Q: The target is a putative acyl carrier protein from Termititenax, possibly just one domain of it, and the binder is a nanobody.

Target sequence: MSIKETIQKTIKEHFAAFYKKPLAPGDNLFAQGVLDSMGIVGLITYLEEKLQAVIEPEDITEENFATIETIAALVQKKIK

Starting design: QVQLQESGGGLVQAGGSLRLSCVASGRISSDDVMVWFRQAPGKERKFVAAIEGDETEFAESVKGRFTISRDNAKNTVHLQMNSLKPEDTAVYYCHSFNLKAQQHYWGKGTQVTVSS

Predicted starting complex, target first:
């Protein structure tokens, strides 16, 4: 399993705790009602805890948090 | 343009308390997320606490010790920091964002130093 796939799996596990419908990596999380502004904050806590990825204030954008794919790309930048 | 001003930082002994304030130059909506980040020397800015409406969120390292509240009449957010530890030493930054409006506002930071 690639580093990218491992990160995506970890992110998906976060959402699976409270969203029981299928999510594809390209699905828009805001449009699906999976993620909102405070949801981003909860996700930041999770990413720091599980992946040691530190999300800085400048990273908080709709584009970066729109999909599991874009969140994983952001995380990959932070852990390297 | 909205500006954020932090205050209430200072020097405190371990086990002590401080209360930080963040005052906005404009009205803070219940739809705005008000966030505290902190930056220890040589480290990235890390999330501390957030509030939106009545909903709050905390970093694991501060849960049970810090609380966050806001006073919309004064355009102010407070971070109450109890049971302070030397590892809480950092510059604390206030940040406001509203994703739908694509608006972000930043504070300049206030220093908190916790001596052992």
């Amino acid at each position: 399993m690639s580093i990218k796939e491992t990160i995506q799996k970890t992110i998906k596990e976060h959402f699976a705790a409270f969203y029981k419908k299928p999510l594809a990596p390209g699905d828009n999380l805001f449009a699906q009602g999976v993620l909102d502004s405070m949801g981003i904050v909860g996700l930041i806590t999770y990413l720091e805890e599980k992946l040691q990825a530190v999300i800085e204030p400048e990273d908080i954008t709709e584009e970066n948090f729109a999909t599991i794919e874009t969140i994983a790309a952001l995380v990959q930048k932070k852990i390297k | 343009q909205v500006q954020l001003q932090e205050s209430g930082g200072g020097l405190v002994q371990a086990g002590g308390s401080l209360r930080l304030s963040c005052v906005a130059s404009g009205r803070i909506s219940s739809d705005d997320v008000m966030v505290w980040f902190r930056q220890a020397p040589g480290k990235e800015r890390k999330f501390v606490a957030a509030i939106e409406g009545d909903e709050t969120e905390f970093a694991e390292s501060v849960k049970g010790r810090f609380t966050i509240s806001r006073d919309n009449a004064k355009n102010t957010v407070h971070l109450q920091m109890n049971s302070l530890k030397p590892e809480d030493t950092a510059v604390y930054y206030c940040h406001s964002f509203n994703l739908k409006a694509q608006q972000h506002y930043w504070g300049k930071g206030t220093q908190v130093t916790v001596s052992s």

How does this design sit on the target?

A: Structures and outcomes here all come from computation, with no assay behind them. Numbering is sequential along each chain, not an antibody scheme. The binder's CDR2 lies over target Met38, Val41 and Gly42, while CDR3 meets target Phe30, Ile40 and Ile60 through Glu62. The framework covers target Pro57, and its Arg45 and Lys46 form salt bridges with target Glu58 and Glu48, respectively.

Q: The first trial is E57P in CDR2, where the binder's Glu57 rests against target Val41 and Gly42. Characterise the predicted outcome.

A: Binding is predicted to be impaired. Proline touches target Met38 and Val41 but leaves Gly42, and binder Ala50 loses Met38. The short, rigid ring probably cannot match glutamate's reach along this helix. The starting design remains the working design.

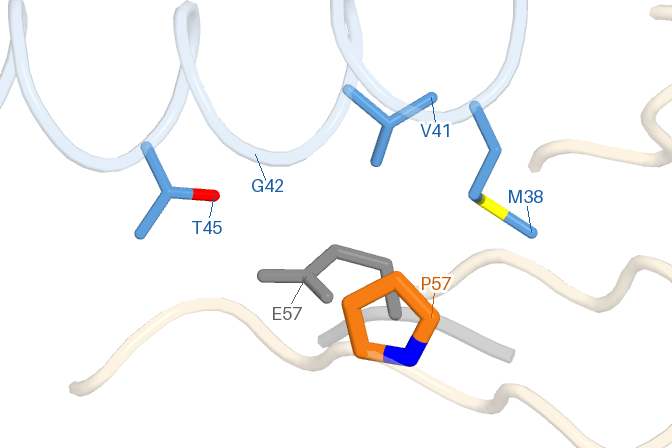
E57P beside target Met38, Val41, Gly42 and Thr45, with the old side chain gray, the new one orange and target residues blue. Only one of the repeated predictions is pictured each time, with dashes for its possible hydrogen bonds; the text goes by what most predictions agree on, which may be fewer bonds.

Q: In CDR3, binder Phe97 leans on target Ile60. Say whether F97Y raises predicted binding.

A: It doesn't; it lowers it. Tyrosine keeps Ile60, reaches target Val41 and hydrogen-bonds to the backbone of target Ser37, but the framework loses contact with target Val54. Accommodating the hydroxyl may shift the binder. Phenylalanine stays.

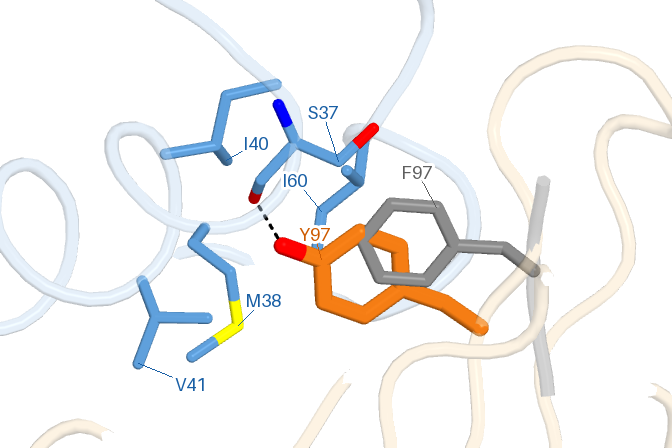
F97Y with target Ser37, Met38, Ile40, Val41 and Ile60.

Q: Binder Leu99, also in CDR3, sits among target Phe30, Ile40, Thr61 and Glu62. Does L99I lose or gain affinity?

A: It gains predicted affinity and enters the working design. Isoleucine keeps those neighbours, adds target Ser37 and Ile60, and its backbone hydrogen-bonds to Ser37, though binder His95 leaves target Pro57. Branching nearer the backbone seems to fit this largely hydrophobic hollow better.

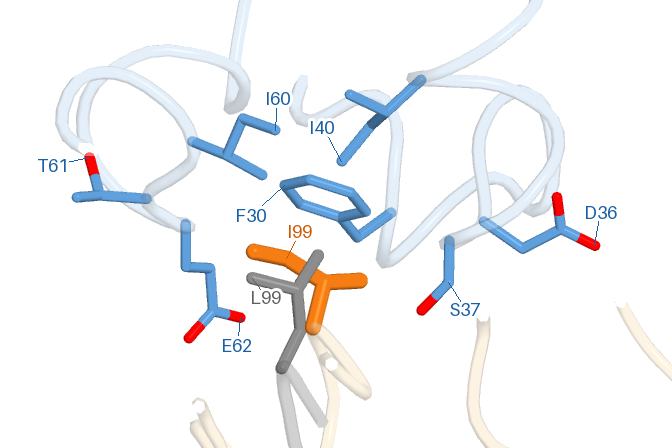
L99I with target Phe30, Asp36, Ser37, Ile40, Ile60, Thr61 and Glu62.

Q: Binder Glu55 in CDR2 lies against target Met38. Does E55Y give better affinity than the working design has?

A: No, predicted affinity is about equal. Tyrosine only grazes Met38, so its ring apparently finds little to cover. It is not kept.

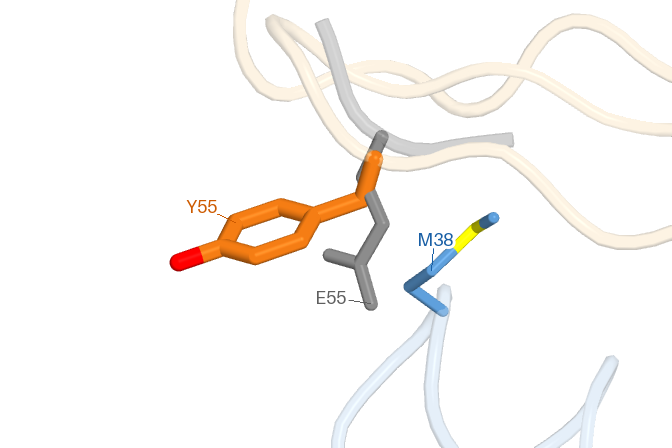
E55Y with target Met38.

Q: E57Q and F58L come together in CDR2. Binder Glu57 touches target Val41 and Gly42, and Phe58 brushes target Thr45. What is the modelled effect on binding?

A: Decline. Gln57 contacts target Met38 and Val41 and hydrogen-bonds to the backbone of Met38 and Gly42, while Leu58 has no lasting contact. The new bonds bring no net benefit, and either substitution could be responsible. Both are dropped.

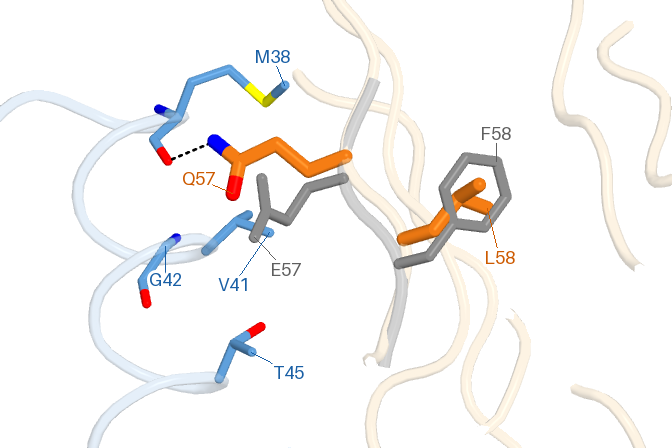
E57Q and F58L with target Met38, Val41, Gly42 and Thr45.

Q: Binder Ala50 in CDR2 nestles against target Met38 and Val41. Characterise the outcome of A50L.

A: Predicted binding is severely impaired, and alanine stays. The binder can no longer be placed reliably, so there are no new contacts to trust. A likely reason is that leucine has no room so close to the target helix.

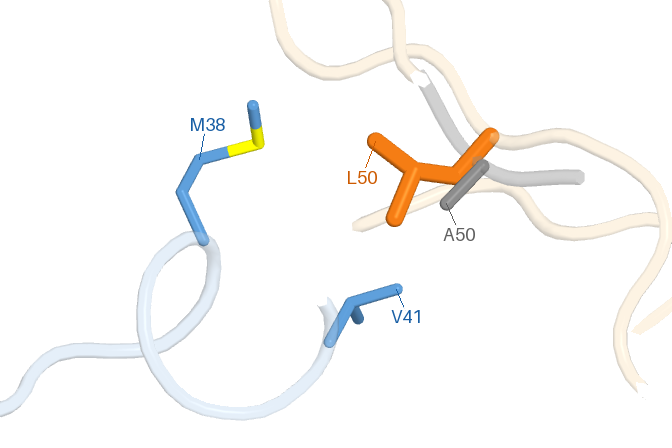
A50L with target Met38 and Val41.

Q: The next trial pairs A50G with E52Q in CDR2. Binder Ala50 touches target Met38 and Val41, and Glu52 also meets Met38. Say whether the pair raises binding.

A: It does in the prediction, and both join the working design. Gly50 only skims Met38, Gln52 stays against it, and binder Phe37 picks up target Glu56. Less bulk may let the helix settle closer, or shedding a negative charge may suit this acidic target. Neither substitution can be credited alone.

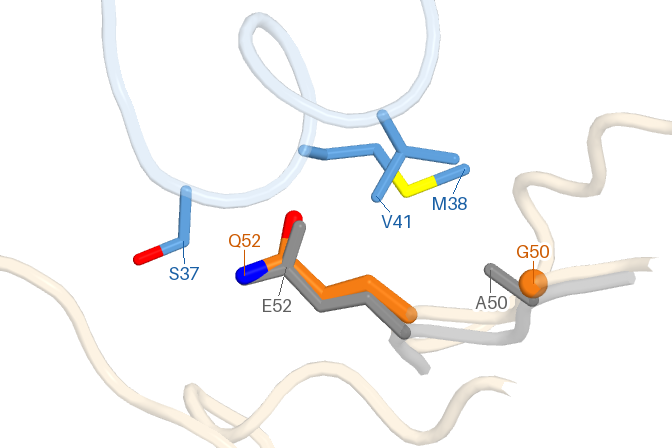
A50G and E52Q with target Ser37, Met38 and Val41.

Q: With binder Gln52 against target Met38, does Q52I lose or gain affinity?

A: It loses a great deal of predicted affinity and is set aside. Isoleucine still touches Met38, so the contacts don't explain the drop. Perhaps this spot needs a flexible, polar side chain.

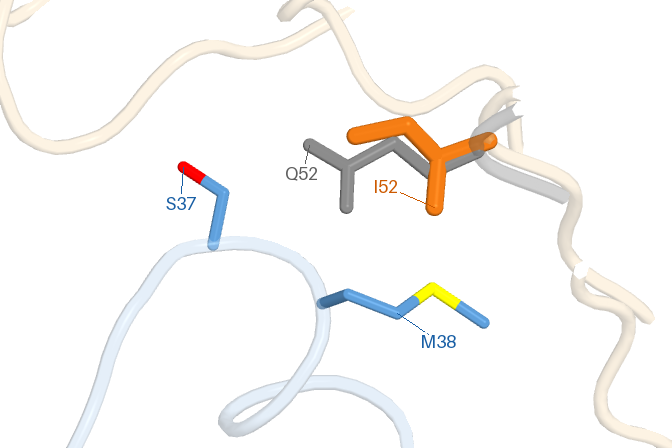
Q52I with target Ser37 and Met38.

Q: In CDR2, binder Asp54 has no regular target partner, and Glu55 touches target Met38. Do D54G and E55R together give better affinity?

A: No, modelled affinity is about equal. Gly54 remains out of contact, while Arg55 keeps Met38 and forms a salt bridge with target Asp36. The bridge may be too exposed to water to add much. Neither is carried forward.

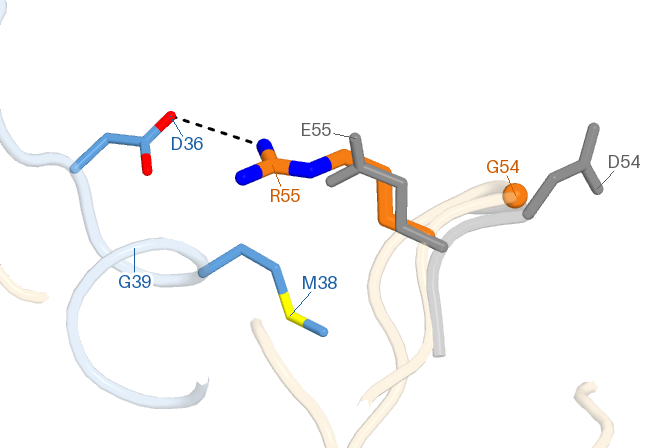
D54G and E55R with target Asp36, Met38 and Gly39.

Q: Binder Phe97 now touches target Ser37, Val41 and Ile60. Describe the predicted binding consequence of F97M.

A: Decline, and a steep one. Methionine holds only Ile60, and binder Phe37 loses target Glu56. The flat ring seems to span this site in a way a thin, flexible chain cannot, so phenylalanine remains.

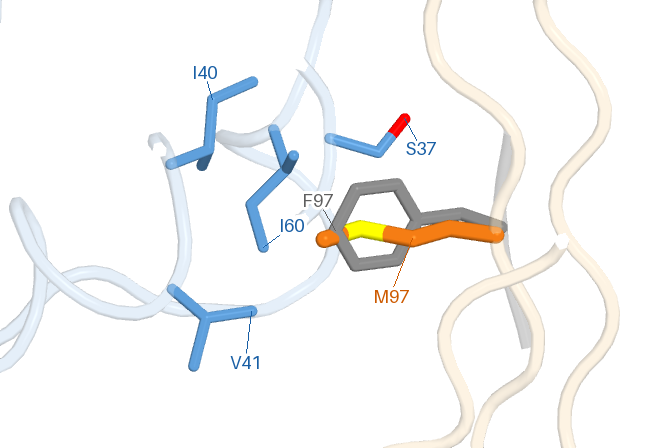
F97M with target Ser37, Ile40, Val41 and Ile60.

Q: Now E55R comes alone, replacing the binder glutamate beside target Met38. Characterise its outcome.

A: Predicted binding is essentially unchanged. Arginine again touches Met38 and pairs with target Asp36. Glutamate, tyrosine and arginine all fare similarly, suggesting a tolerant position at the rim. The working design keeps Glu55.

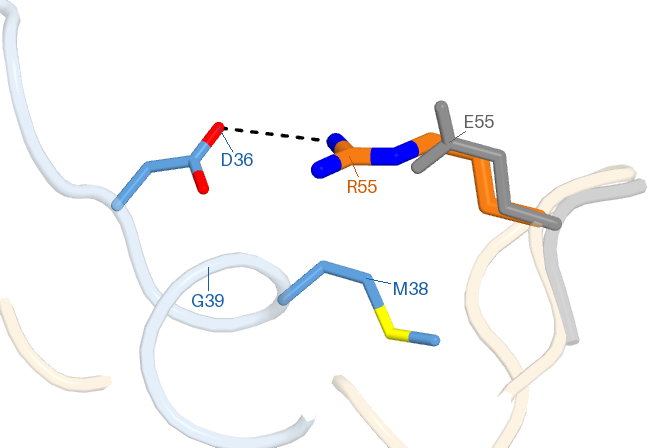
E55R with target Asp36, Met38 and Gly39.

Q: Binder Phe58 in CDR2 makes slight contact with target Thr45. Say whether F58Y raises binding.

A: It doesn't; predicted binding is flat. Tyrosine's contact with Thr45 is just as slight, and its hydroxyl appears to find no target partner. It is not adopted.

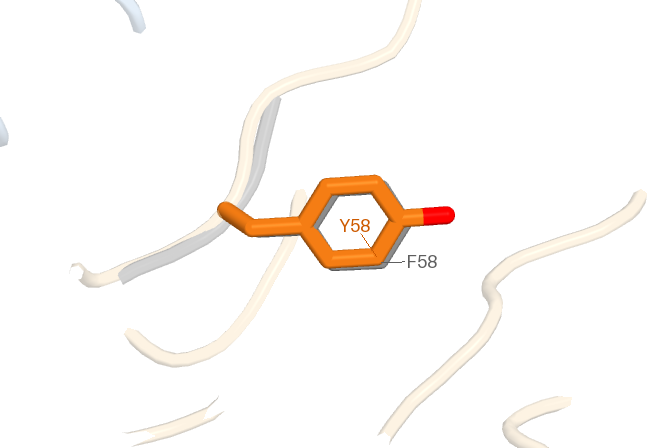
F58Y, with no target residue close enough to be drawn.

Q: Binder Thr56 in CDR2 just reaches target Met38. Does T56I lose or gain affinity?

A: Neither gain nor loss is predicted. Isoleucine also only brushes Met38, probably burying too little surface for its hydrophobicity to matter. Threonine stays.

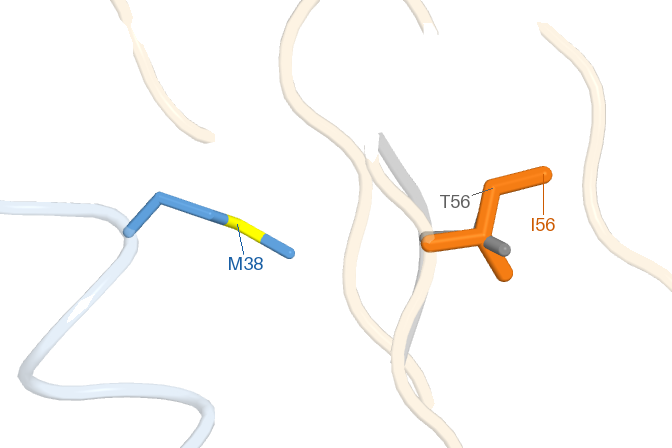
T56I with target Met38.

Q: In CDR3, binder Phe97 contacts target Ser37, Val41 and Ile60, and Asn98 grazes Ser37. Does F97W with N98F give better affinity?

A: No, far poorer predicted affinity, and both are discarded. Trp97 keeps those contacts and adds target Ile40, but Phe98 finds no stable partner, and binder Gln102 loses its hydrogen bond to target Glu62. The added bulk may distort the loop, though the blame cannot be assigned to either substitution.

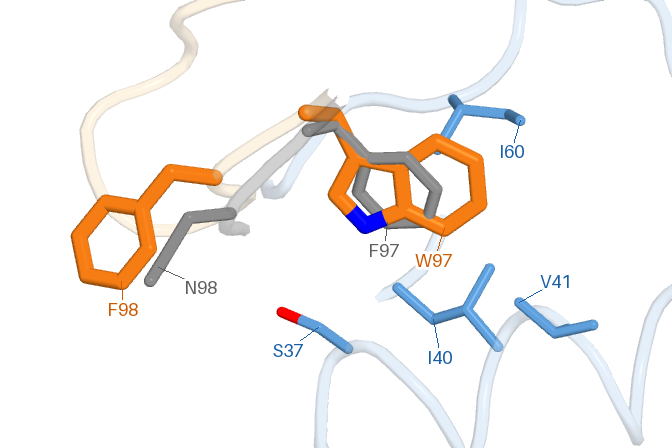
F97W and N98F with target Ser37, Ile40, Val41 and Ile60.

Q: Binder Ile99 touches target Phe30, Ser37, Ile40, Ile60, Thr61 and Glu62, with a backbone hydrogen bond to Ser37. What is I99L expected to do to binding?

A: Decline. Leucine gives up Ser37, hydrogen bond included, and Glu62, and binder Gln102 also loses its bond to Glu62. This mirrors the earlier trial at this position and supports shape as the reason, since the two residues are the same size. Isoleucine is retained.

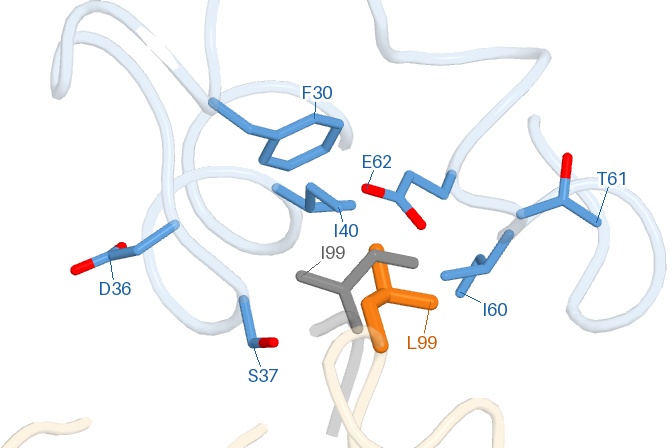
I99L with target Phe30, Asp36, Ser37, Ile40, Ile60, Thr61 and Glu62.

Q: Binder Asp32 in CDR1 makes no consistent contact with the target. Characterise the outcome of D32N.

A: Predicted binding is improved, and the substitution is kept. Asn32 makes no consistent contact either, but binder Arg45 gains a backbone hydrogen bond to target Glu56, and binder Phe97 reaches target Ile40. The effect looks indirect, perhaps through less repulsion from the acidic target or a small loop adjustment.

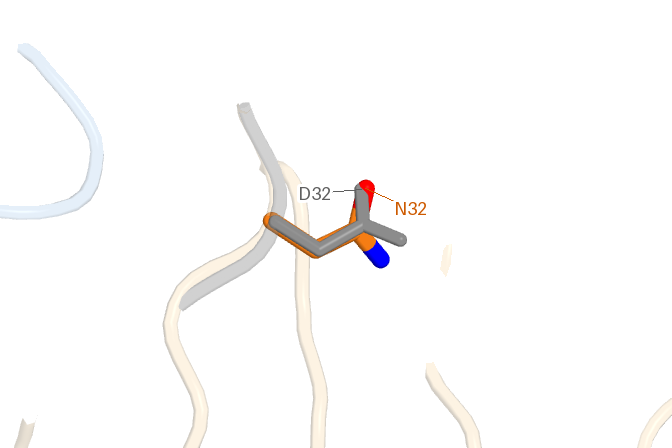
D32N, with no target residue close enough to be drawn.

Q: Which design is best overall?

A: The one carrying D32N, A50G, E52Q and L99I. It is predicted to bind far better than the starting design, with a confidently modelled interface.

Final design: QVQLQESGGGLVQAGGSLRLSCVASGRISSDNVMVWFRQAPGKERKFVAGIQGDETEFAESVKGRFTISRDNAKNTVHLQMNSLKPEDTAVYYCHSFNIKAQQHYWGKGTQVTVSS

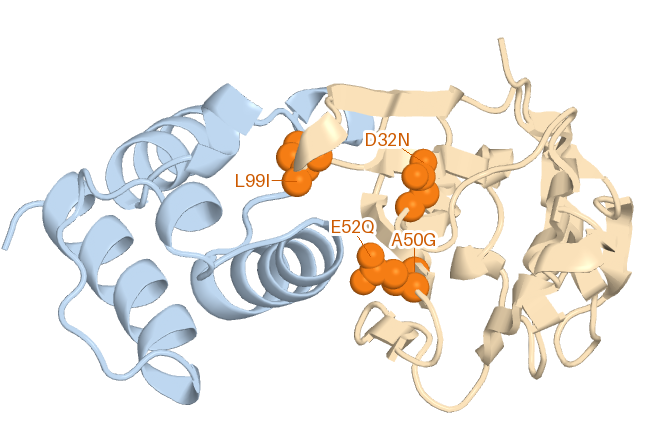
The whole final complex, with the target pale blue, the binder pale orange and side chains that differ from the start as orange spheres.

Q: What does this target want from a binder?

A: The predictions favor closely fitted hydrophobic side chains in CDR3: phenylalanine at binder position 97, spanning target Ser37, Ile40, Val41 and Ile60, and isoleucine at 99, beside target Phe30 and bonded through its backbone to Ser37. Binder Gln102 and His104 add hydrogen bonds to target Glu62 and the Ile60 backbone. The framework supports these with aromatic Phe37, Phe47 and Trp106 and the salt bridges from Arg45 and Lys46, though none of those supporting positions is varied here.

Facing target Met38 and Val41, the predictions favor a very small residue at binder position 50, glutamine at 52 and the original glutamate at 57. Neutral asparagine is preferred to aspartate at 32. They weigh against bulk at 50, isoleucine at 52, proline at 57, leucine at 99 and the replacements tried for Phe97. The substitutions tried at 54, 55 and 56, and tyrosine at 58, make little difference. A new hydrogen bond or salt bridge alone does not ensure better predicted binding; fit at the centre seems to matter more.